Tuning a Nanobody Against the LexA Repressor Protein

The target is a bacterial LexA repressor DNA-binding domain-containing protein; LexA is best known for holding DNA-damage response genes in check. The surface covered by the binder, a nanobody, has two characters. One part is greasy, built from leucine, phenylalanine and valine side chains on strands and a neighboring loop. The other is polar and positively charged, with a lysine, an arginine and two tyrosines. Everything here, structures and outcomes alike, comes from computer prediction and not from experiment. Residues are numbered sequentially along each chain shown, not by an antibody scheme.

Target sequence: MRAQQHNLGHRSVVARQANSKTPDTLRVTARQLELLRVIRRWALEFDRMPSVRELGDILERSPSTIHQHLAALERRGYLERRGHAHGLKLLVDDQSLGLDQAGAAVLLPVKGSIQPGRALRRSRPPYKRIAVGGEVRPEDYVLRVEGGRLEAEGIFDGDMLLVRPGTLGDQPAVLLFLDGTADVKRLLTLRDGSLAMLPVGPRVDRRRARRCPEGVVVQGRVVRLIRSYR

Starting binder sequence: QVQLVESGGGLVQAGGSLRLSCAASGSISSIIYMGWYRQAPGKQRELVAAINSNGGPNYADSVKGRFTISRDNAKNTVYLQMNSLKPGDTAVYYCNLLDASEGLIEFYWGQGTQVTVSS

A model of the two together, with the target as the first chain:
Amino acid sequence: MRAQQHNLGHRSVVARQANSKTPDTLRVTARQLELLRVIRRWALEFDRMPSVRELGDILERSPSTIHQHLAALERRGYLERRGHAHGLKLLVDDQSLGLDQAGAAVLLPVKGSIQPGRALRRSRPPYKRIAVGGEVRPEDYVLRVEGGRLEAEGIFDGDMLLVRPGTLGDQPAVLLFLDGTADVKRLLTLRDGSLAMLPVGPRVDRRRARRCPEGVVVQGRVVRLIRSYR
Amino acid sequence: QVQLVESGGGLVQAGGSLRLSCAASGSISSIIYMGWYRQAPGKQRELVAAINSNGGPNYADSVKGRFTISRDNAKNTVYLQMNSLKPGDTAVYYCNLLDASEGLIEFYWGQGTQVTVSS
């Protein structure tokens, strides 16, 4: 017997085509587009414009190269340079940069942590929040990975898992077992309708499938892994 | 914190009946289901019956037709009516509750109540 999914019925709106929005509306090189996007993301994160030195550090380019790119973009009318250190002004909107879906950050709660073989560690409200771009849902939340038990699967200590409540799918799932422990596994529905689990791994190997124990519950699906290095 | 208190276990002759109760108390948010598991000596814990938040019951094949699970939503209490008991039903019966608090699911277990069916 399986536990009932508790977030049934939530639906995303009609998906938008990602390939139609960004480079086709601006006449810029790929590096110039990258620079515009970095400027916009930096301003969103820090609520001020970056200096040339900051841009050079991010893009691993000399200040003279950054100046050349900024001058080119200014001549084309895509930005304006004011006479002070943080005086850049973008003259293009988020839609032209292809950021109208992915550039708007959503603050998602970090609701706890997972260490496979142990119980989920639940955080107490109010939750710490992290900014996540791209397509997310209001019901999404974050679990932090603790320990190295998933390293062979490519999931390291300190990684953040974006977890979506809802029905089973092909994505890895956070599983809860009757003994109170948790794990992260891929799920398969077998021909008889029962569930089997696989290691997360970089690729699916059905020969490693094992039937799920009785009473296993899906906490949610892992729809994204977020890793920060610094 | 959620606490589960079972009652109703005991000794009964084969063919007899028992009614188990499990009352949930504490910080309950959104019950996904309540149910009963049992564990006989030397065996793994197994599902007996569960009832979801909409009142839909689910039974193990070995107890269908003999056991009935029901729920009192006002009291957060689940009942297991066990009829036509057999010696093979002898086990410790555990109440189980799955609660979804703030979108995270947590399992809660009672301490268990002994059911002994004599032949």
């Amino acid at each position: 017997m399986r536990a009932q999914q508790h977030n049934l019925g939530h639906r995303s709106v009609v998906a938008r085509q990602a390939n139609s929005k960004t480079p086709d509306t601006l006449r810029v090189t790929a590096r110039q587009l990258e620079l515009l996007r970095v400027i916009r993301r930096w301003a969103l994160e820090f609520d001020r414009m970056p200096s040339v030195r900051e841009l050079g550090d991010i893009l691993e380019r000399s200040p003279s190269t950054i100046h050349q790119h900024l001058a080119a973009l200014e001549r084309r009318g895509y930005l304006e340079r004011r006479g002070h250190a943080h005086g850049l002004k973008l003259l293009v909107d988020d839609q032209s940069l292809g950021l109208d879906q992915a550039g708007a950050a959503v603050l998602l709660p970090v609701k706890g942590s997972i260490q496979p073989g142990r119980a989920l560690r639940r955080s107490r409200p109010p939750y710490k929040r992290i900014a996540v771009g791209g397509e997310v849902r209001p019901e999404d939340y974050v679990l932090r990975v603790e320990g190295g038990r998933l390293e062979a699967e490519g999931i390291f200590d300190g990684d953040m898992l974006l977890v979506r409540p809802g029905t089973l799918g092909d994505q890895p799932a956070v599983l809860l077992f009757l003994d109170g422990t948790a794990d992260v596994k891929r799920l398969l529905t077998l021909r008889d309708g029962s569930l089997a689990m696989l290691p997360v791994g970089p690729r699916v190997d059905r020969r490693r499938a094992r039937r799920c124990p009785e009473g296993v519950v899906v906490q949610g699906r892992v729809v994204r892994l977020i890793r920060s290095y610094r | 914190q959620v606490q589960l208190v079972e009652s109703g276990g005991g000794l009964v002759q084969a063919g007899g009946s028992l009614r188990l109760s499990c009352a949930a108390s504490g910080s309950i948010s959104s019950i996904i289901y309540m149910g009963w598991y049992r564990q006989a000596p030397g065996k793994q814990r197994e599902l007996v019956a569960a009832i979801n938040s909409n009142g839909g019951p689910n039974y193990a094949d070995s107890v269908k037709g003999r056991f009935t699970i029901s729920r009192d939503n006002a009291k957060n209490t689940v009942y297991l009516q066990m009829n036509s008991l057999k010696p093979g039903d002898t086990a410790v019966y555990y109440c189980n509750l799955l609660d979804a608090s703030e979108g995270l699911i947590e399992f809660y277990w009672g301490q268990g109540t002994q059911v002994t069916v004599s032949s």

The starting design is the first baseline. Its third loop, CDR3, supplies most of the modelled contacts. Binder Leu98, Ile105 and Phe107 meet the greasy part, while Glu102, Leu104 and Glu106 meet the polar part. Framework residues Tyr37 and Trp109 pack against target Leu178.

Design 1. Two neighboring CDR3 mutations are made: aspartate in place of Glu106 and glutamate in place of Phe107. Glu106 forms a salt bridge with target Arg122, and Phe107 packs against target Leu176, Phe177, Leu178 and Val217. The design is predicted to bind far worse, and the baseline stands. The model finds no dependable pose, so no new contacts can be read. A charged side chain at 107 probably suits this greasy patch poorly.

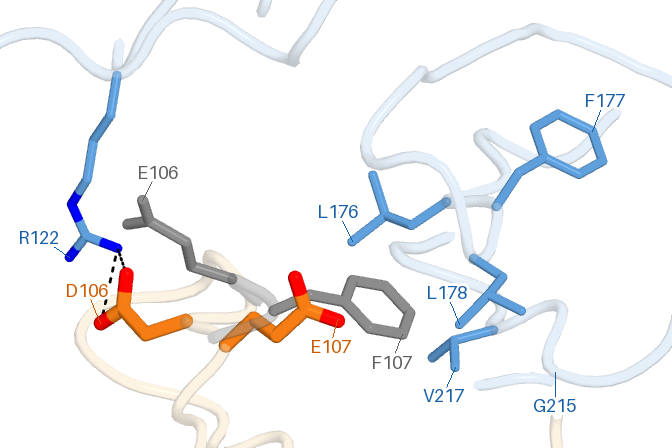
Glutamate in place of Phe107 and aspartate in place of Glu106, with the old side chains gray, the new ones orange and target residues including Arg122, Phe177 and Val217 blue. Throughout, dashed lines are the polar contacts of just the one model drawn; the discussion ignores those that don't recur across predictions.

Design 2. Phenylalanine replaces Tyr33 in CDR1, serine replaces Ala50 in CDR2, and phenylalanine replaces Leu104 in CDR3. Only Leu104 has steady contacts: it packs on target Lys111, Arg122 and Tyr141, and its backbone hydrogen-bonds to Arg122. In silico, the design underperforms the baseline by a wide margin and is set aside. With no trustworthy pose, the cause is open; the bulkier ring at 104 may fit badly.

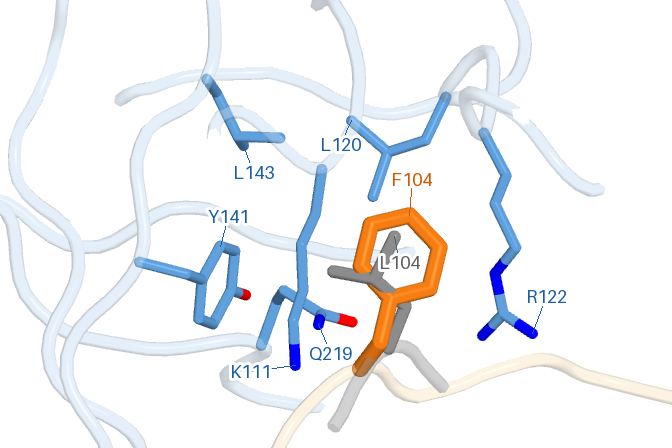
Phenylalanine in place of Leu104, near target Lys111, Arg122 and Tyr141.

Design 3. Aspartate takes the place of Glu102, and asparagine that of Leu104. Glu102 packs on target Tyr127 and makes a backbone hydrogen bond to Lys111; Leu104 sits among Lys111, Arg122 and Tyr141. Binding is predicted to be heavily impaired, so the baseline is unchanged. The interface is again unresolved. Asparagine gives up leucine's greasy bulk, a plausible cost, but the two mutations cannot be separated.

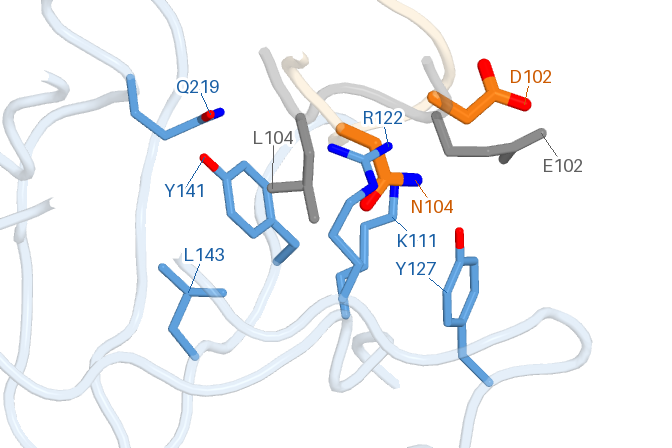
Asparagine in place of Leu104 and aspartate in place of Glu102, laid onto the baseline pose beside target Lys111, Arg122, Tyr127 and Tyr141.

Design 4. Three mutations are combined: asparagine for Ile32 in CDR1, asparagine for Gly103 and tyrosine for Phe107, both in CDR3. Ile32 packs on target Gln4, Gly103 makes a backbone hydrogen bond to Gln219, and Phe107 covers the greasy patch. The design is predicted to bind far worse and is not carried forward. Its placement on the target is too uncertain to interpret, and nothing shows which mutation is responsible.

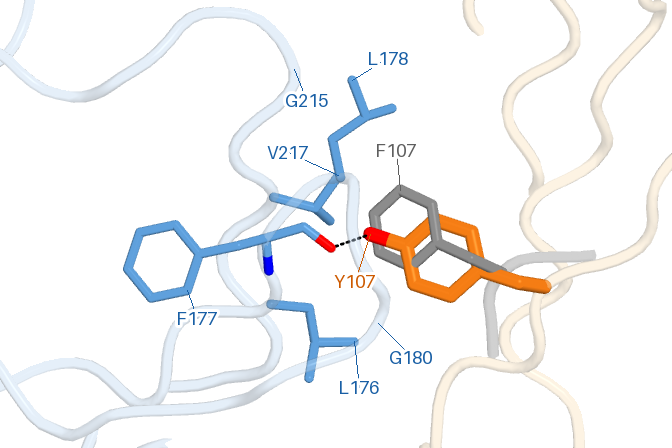
Tyrosine in place of Phe107, facing target Leu176, Phe177, Leu178 and Val217.

Design 5. In CDR3, isoleucine stands in for Leu98 and aspartate for Glu106. Leu98 packs on target Val217, and Glu106 pairs its negative charge with Arg122. The design falls far short of the baseline in silico, and the baseline remains. No reliable pose emerges. Aspartate keeps the charge but is shorter, so it may not reach Arg122 as well; the change at 98 could matter equally.

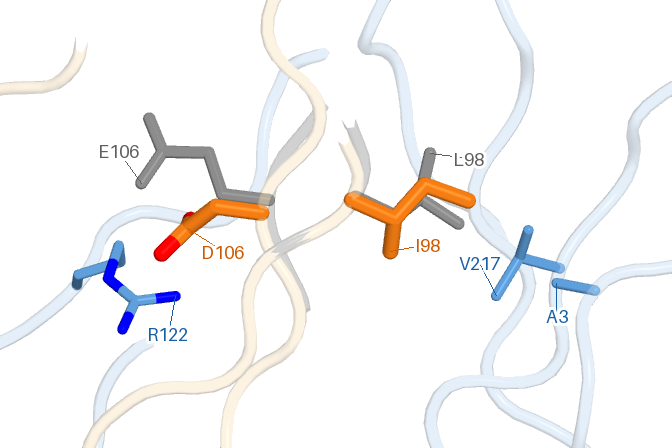
Isoleucine in place of Leu98 and aspartate in place of Glu106, laid onto the baseline pose near target Arg122 and Val217.

Design 6. Valine replaces Leu98, and isoleucine replaces Leu104. The first leucine packs on target Val217; the second packs on Lys111, Arg122 and Tyr141 and has a backbone hydrogen bond to Arg122. Binding is predicted to be much worse, leaving the baseline in place. Both new side chains are still greasy, so lost polarity match is not the issue. A change of side-chain shape may be, though the model offers no clear pose to test this.

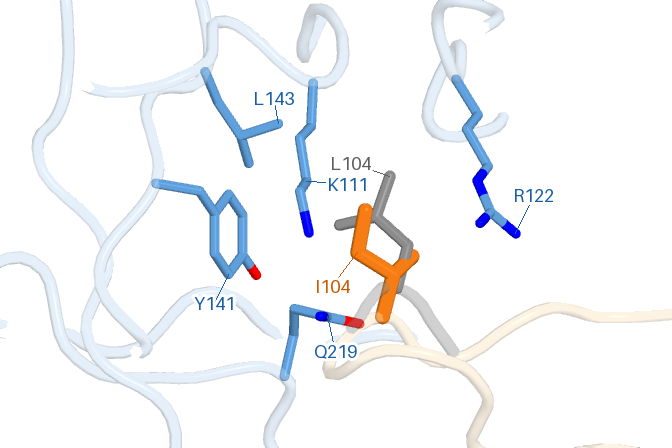
Isoleucine in place of Leu104, near target Lys111, Arg122 and Tyr141.

Design 7. Valine is again placed at Leu98, this time with tyrosine in place of Phe107. In the baseline, these residues share target Val217, and Phe107 also packs on Leu176, Phe177 and Leu178. The design is predicted to impair binding severely and is dropped. Since the bound arrangement is unresolved, the contacts cannot say whether one mutation or the pair is at fault.

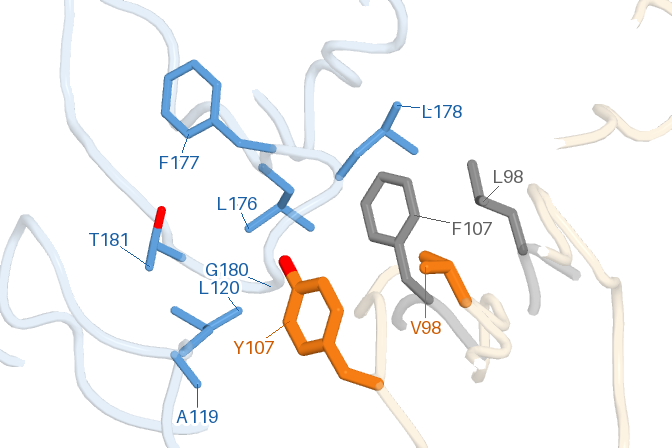
Tyrosine in place of Phe107 and valine in place of Leu98, with target Leu176, Phe177 and Leu178 among the residues drawn.

Design 8. Leucine replaces Ala100 and glycine replaces Ser101, side by side in CDR3. Ala100 has no steady contact with the target, whereas the backbone of Ser101 hydrogen-bonds to Arg122. The design greatly underperforms the baseline, which is kept. The prediction gives no firm pose. Glycine's added flexibility may unsettle the loop, but the larger side chain at 100 is an equally open suspect.

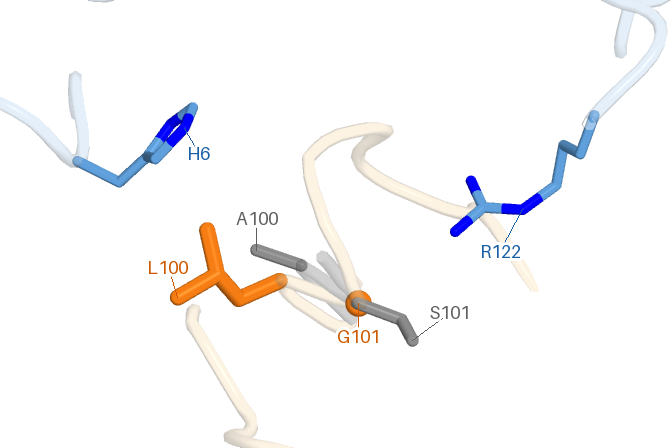
Glycine in place of Ser101 and leucine in place of Ala100, laid onto the baseline pose near target His6 and Arg122.

Design 9. The mutations are valine for Ala50 in CDR2, tyrosine for Glu102 and proline for Gly103. Ala50 lacks a steady target contact; Glu102 engages Lys111 and Tyr127, and Gly103 makes a backbone hydrogen bond to Gln219. The design is predicted to bind far worse, so the baseline holds. Its interface cannot be read. Proline is rigid and cannot donate a backbone hydrogen bond, which may disturb this stretch of the loop.

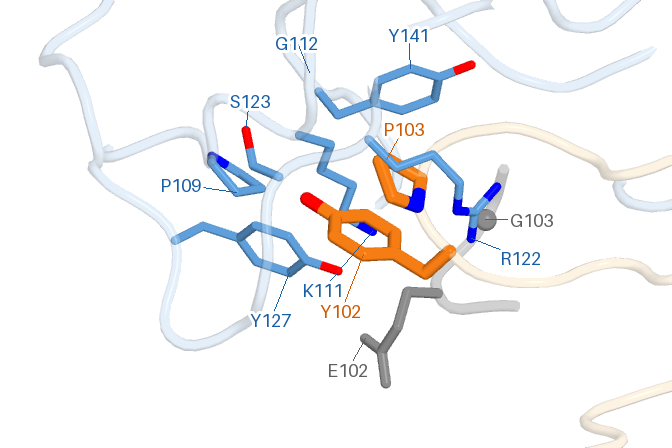
Tyrosine in place of Glu102 and proline in place of Gly103, laid onto the baseline pose near target Lys111, Tyr127 and Tyr141.

Design 10. Tyrosine is introduced twice in CDR3, in place of Ser101 and of Phe107. Ser101 offers a backbone hydrogen bond to target Arg122; Phe107 packs on Leu176, Phe177, Leu178 and Val217. The design outperforms the baseline in silico and becomes the new baseline. The pose shifts. Tyr101 now packs on Arg122, while Tyr107 keeps all its predecessor's packing and adds a side-chain hydrogen bond to the backbone of Gly215. The backbone hydrogen bonds of residues 101 and 104 to Arg122 are lost. Tyrosine's mix of ring and hydroxyl plausibly suits both sites, but the pair is untested apart.

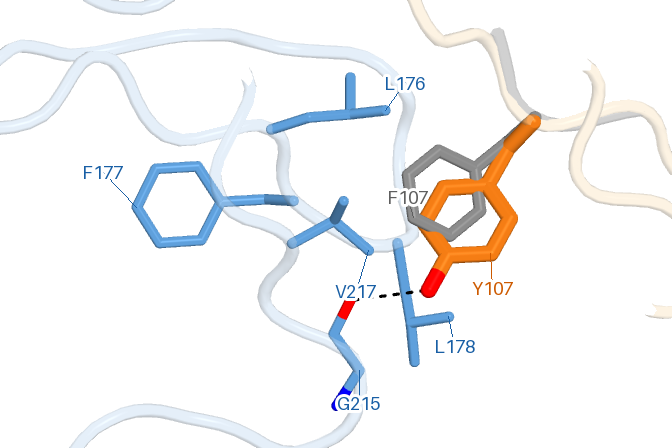
Tyrosine in place of Phe107, with the earlier binder laid onto the new pose, near target Leu176, Phe177, Leu178, Gly215 and Val217.

Design 11. Aspartate replaces Gly103, and phenylalanine returns in place of Tyr107. Gly103 makes only slight contact with target Lys111, Tyr141 and Gln219; Tyr107 has its greasy packing and the hydrogen bond to Gly215. The design is predicted to bind worse, and the baseline stays. Yet Asp103 gains salt bridges with Arg11 and Lys111, packing on Arg11 and Tyr141, and a backbone hydrogen bond to Gln219. Leu47 and Leu104 gain contacts too. Phe107 keeps the packing but loses the Gly215 bond, a possible cost. The contacts alone do not settle the matter.

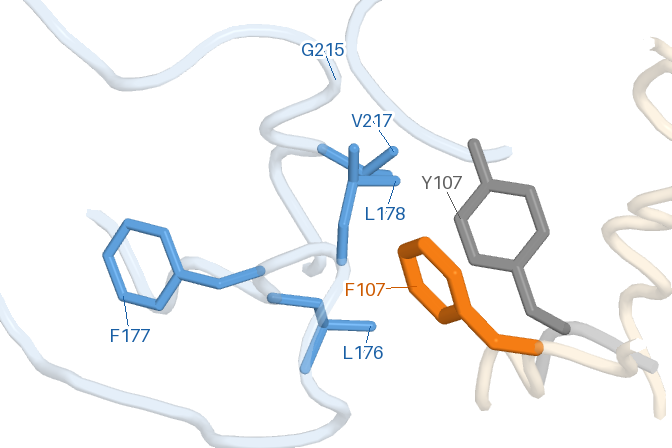
Phenylalanine in place of Tyr107, near target Leu176, Phe177, Leu178, Gly215 and Val217.

Design 12. Aspartate is placed at Glu102 and leucine at Ile105. Glu102 hydrogen-bonds to target Lys111 through its backbone and to Tyr127, on which it also packs. Ile105 packs on Leu176, Val217 and Gln219, with a backbone hydrogen bond to Gln219. The design is predicted to improve binding and is the new baseline. In a shifted pose, Asp102 keeps the earlier contacts and adds a salt bridge with Lys111. Leu105 keeps all but the packing on Leu176. The new charge pairing is a likely help, though leucine's share is unknown.

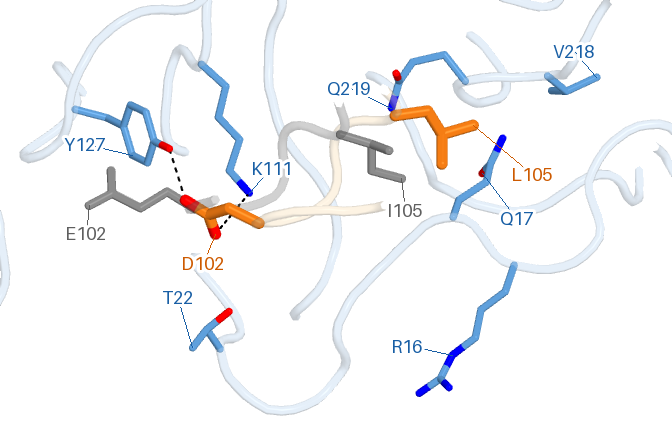
Leucine in place of Ile105 and aspartate in place of Glu102, near target Lys111, Tyr127 and Gln219.

Design 13. Arginine replaces Tyr33 in CDR1, and glutamate replaces Tyr107 in CDR3. Tyr33 has no steady target contact; Tyr107 packs on Leu176, Phe177 and Leu178 and hydrogen-bonds to the backbone of Gly215. Predicted binding is far worse, and the baseline is retained. No convincing pose is found. As with the earlier glutamate at 107, placing a charge against greasy side chains is a reasonable suspect.

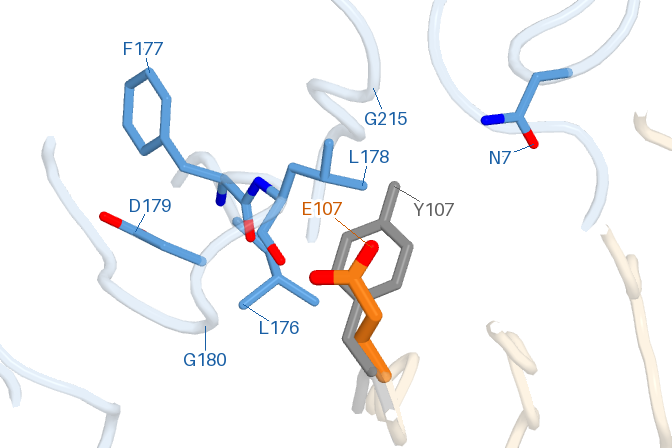
Glutamate in place of Tyr107, laid onto the baseline pose near target Leu176, Phe177, Leu178 and Gly215.

Design 14. Arginine is substituted for Leu98 and leucine for Glu106. Leu98 packs on target Val217, and Glu106 has its salt bridge with Arg122. The design underperforms the baseline by a large margin and goes no further. The model cannot place it with confidence. Leucine at 106 removes the charge that pairs with Arg122, while arginine puts a charge beside Val217; either could contribute.

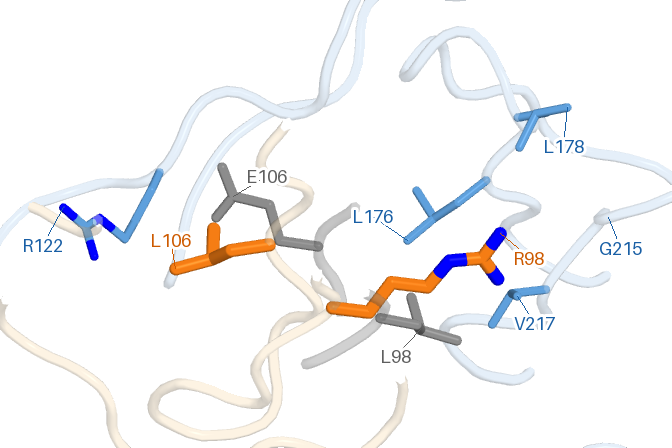
Arginine in place of Leu98 and leucine in place of Glu106, near target Arg122, Leu178 and Val217.

Design 15. Three residues revert to their starting identities: serine for Tyr101, glutamate for Asp102 and phenylalanine for Tyr107. Tyr101 has a backbone hydrogen bond to Arg122, Asp102 engages Lys111 and Tyr127, and Tyr107 covers the greasy patch and reaches Gly215. The design performs about the same as the baseline in silico, and the baseline is kept. The pose shifts. Ser101 retains its backbone bond; Glu102 loses the salt bridge and the packing on Tyr127; Phe107 loses the Gly215 bond but gains packing on Val217. That extra greasy contact may partly offset the losses.

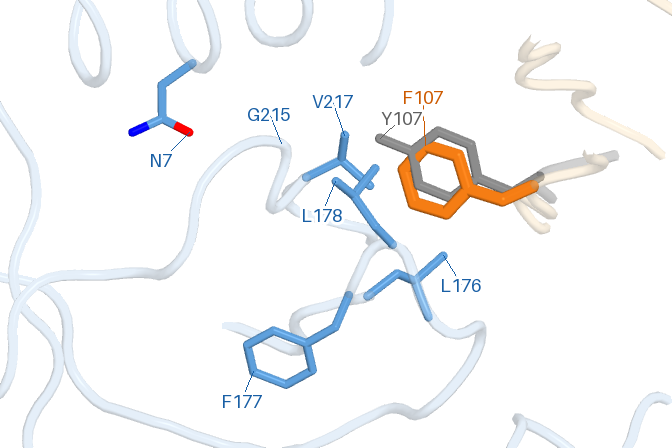
Phenylalanine in place of Tyr107, near target Leu176, Phe177, Leu178, Gly215 and Val217.

Design 16. Asparagine replaces Ser30 and arginine replaces Tyr33, both in CDR1, while asparagine replaces Ala100 in CDR3. None of the old residues has a steady contact with the target. The design is predicted to bind better and becomes the baseline. The pose shifts, but Asn30 and Asn100 still make no steady contact, and Arg33 only grazes Val217. These contacts do not explain the gain, nor can it be assigned to one mutation.

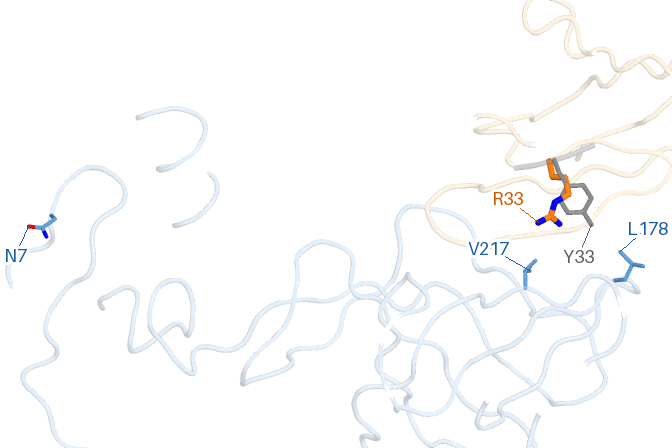
Arginine in place of Tyr33, near target Asn7, Leu178 and Val217.

Design 17. Glutamine takes the place of Leu105 and tyrosine that of Glu106. Leu105 packs on target Val217 and Gln219 and has a backbone hydrogen bond to Gln219; Glu106 forms the salt bridge with Arg122. Predicted binding is essentially level with the baseline, which remains. Gln105 keeps only the backbone bond. Tyr106 gives up the salt bridge but packs on Leu120 and Arg122, and Tyr107 gains packing on Val217. The new aromatic contacts may compensate for what is lost.

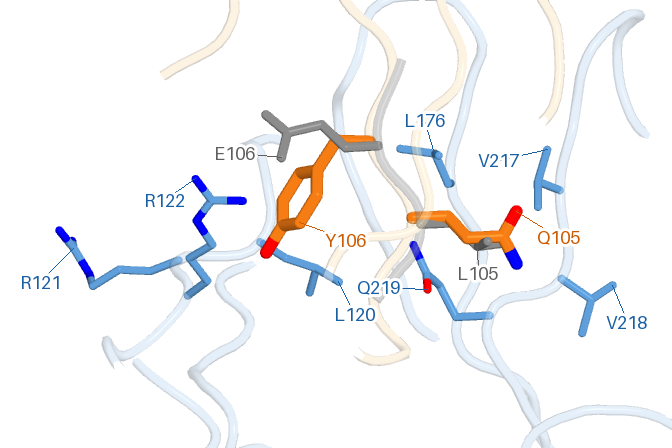
Glutamine in place of Leu105 and tyrosine in place of Glu106, near target Leu120, Arg122, Val217 and Gln219.

The overall best is Design 16, which is predicted to bind far better than the starting design. It carries seven mutations: Asn30, Arg33, Asn100, Tyr101, Asp102, Leu105 and Tyr107.

Final binder sequence: QVQLVESGGGLVQAGGSLRLSCAASGSISNIIRMGWYRQAPGKQRELVAAINSNGGPNYADSVKGRFTISRDNAKNTVYLQMNSLKPGDTAVYYCNLLDNYDGLLEYYWGQGTQVTVSS

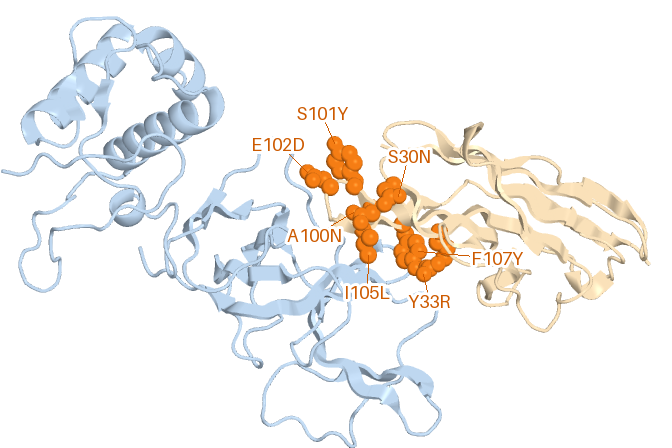
The whole final complex, with the target pale blue, the binder pale orange and the side chains that differ from the start shown as orange spheres.

What this target wants, as far as the predictions go, is a CDR3 that matches both halves of the surface. At 107, they favor an aromatic side chain against target Leu176, Phe177 and Leu178. Tyrosine can add a hydrogen bond to Gly215, but it appears in losing combinations too, and phenylalanine sometimes holds level. Glutamate there is best avoided: both designs carrying it fare far worse, though each has a second mutation.

Near target Lys111 and Tyr127, a negative side chain at 102 fits, with aspartate adding a salt bridge in the final design. At 106, glutamate pairs with Arg122; tyrosine is a possible alternative, whereas aspartate and leucine appear only in much weaker designs. Tyrosine at 101 can pack on Arg122, but its separate value is unproven.

Leucine is the safest choice at 98 and 104, since every design that changes either does far worse, always alongside other mutations. Position 105 tolerates more, with its backbone bond to Gln219 persisting through isoleucine, leucine and glutamine. Glycine at 103 is also worth keeping: asparagine, proline and aspartate there all coincide with weaker predictions, even when aspartate gains salt bridges. Framework Tyr37 and Trp109 pack on Leu178 and are never varied, so their tolerance is unknown. Finally, the gain that arrives with Asn30, Arg33 and Asn100 is a reminder that contacts do not account for everything, and that such changes are best kept together until tested singly.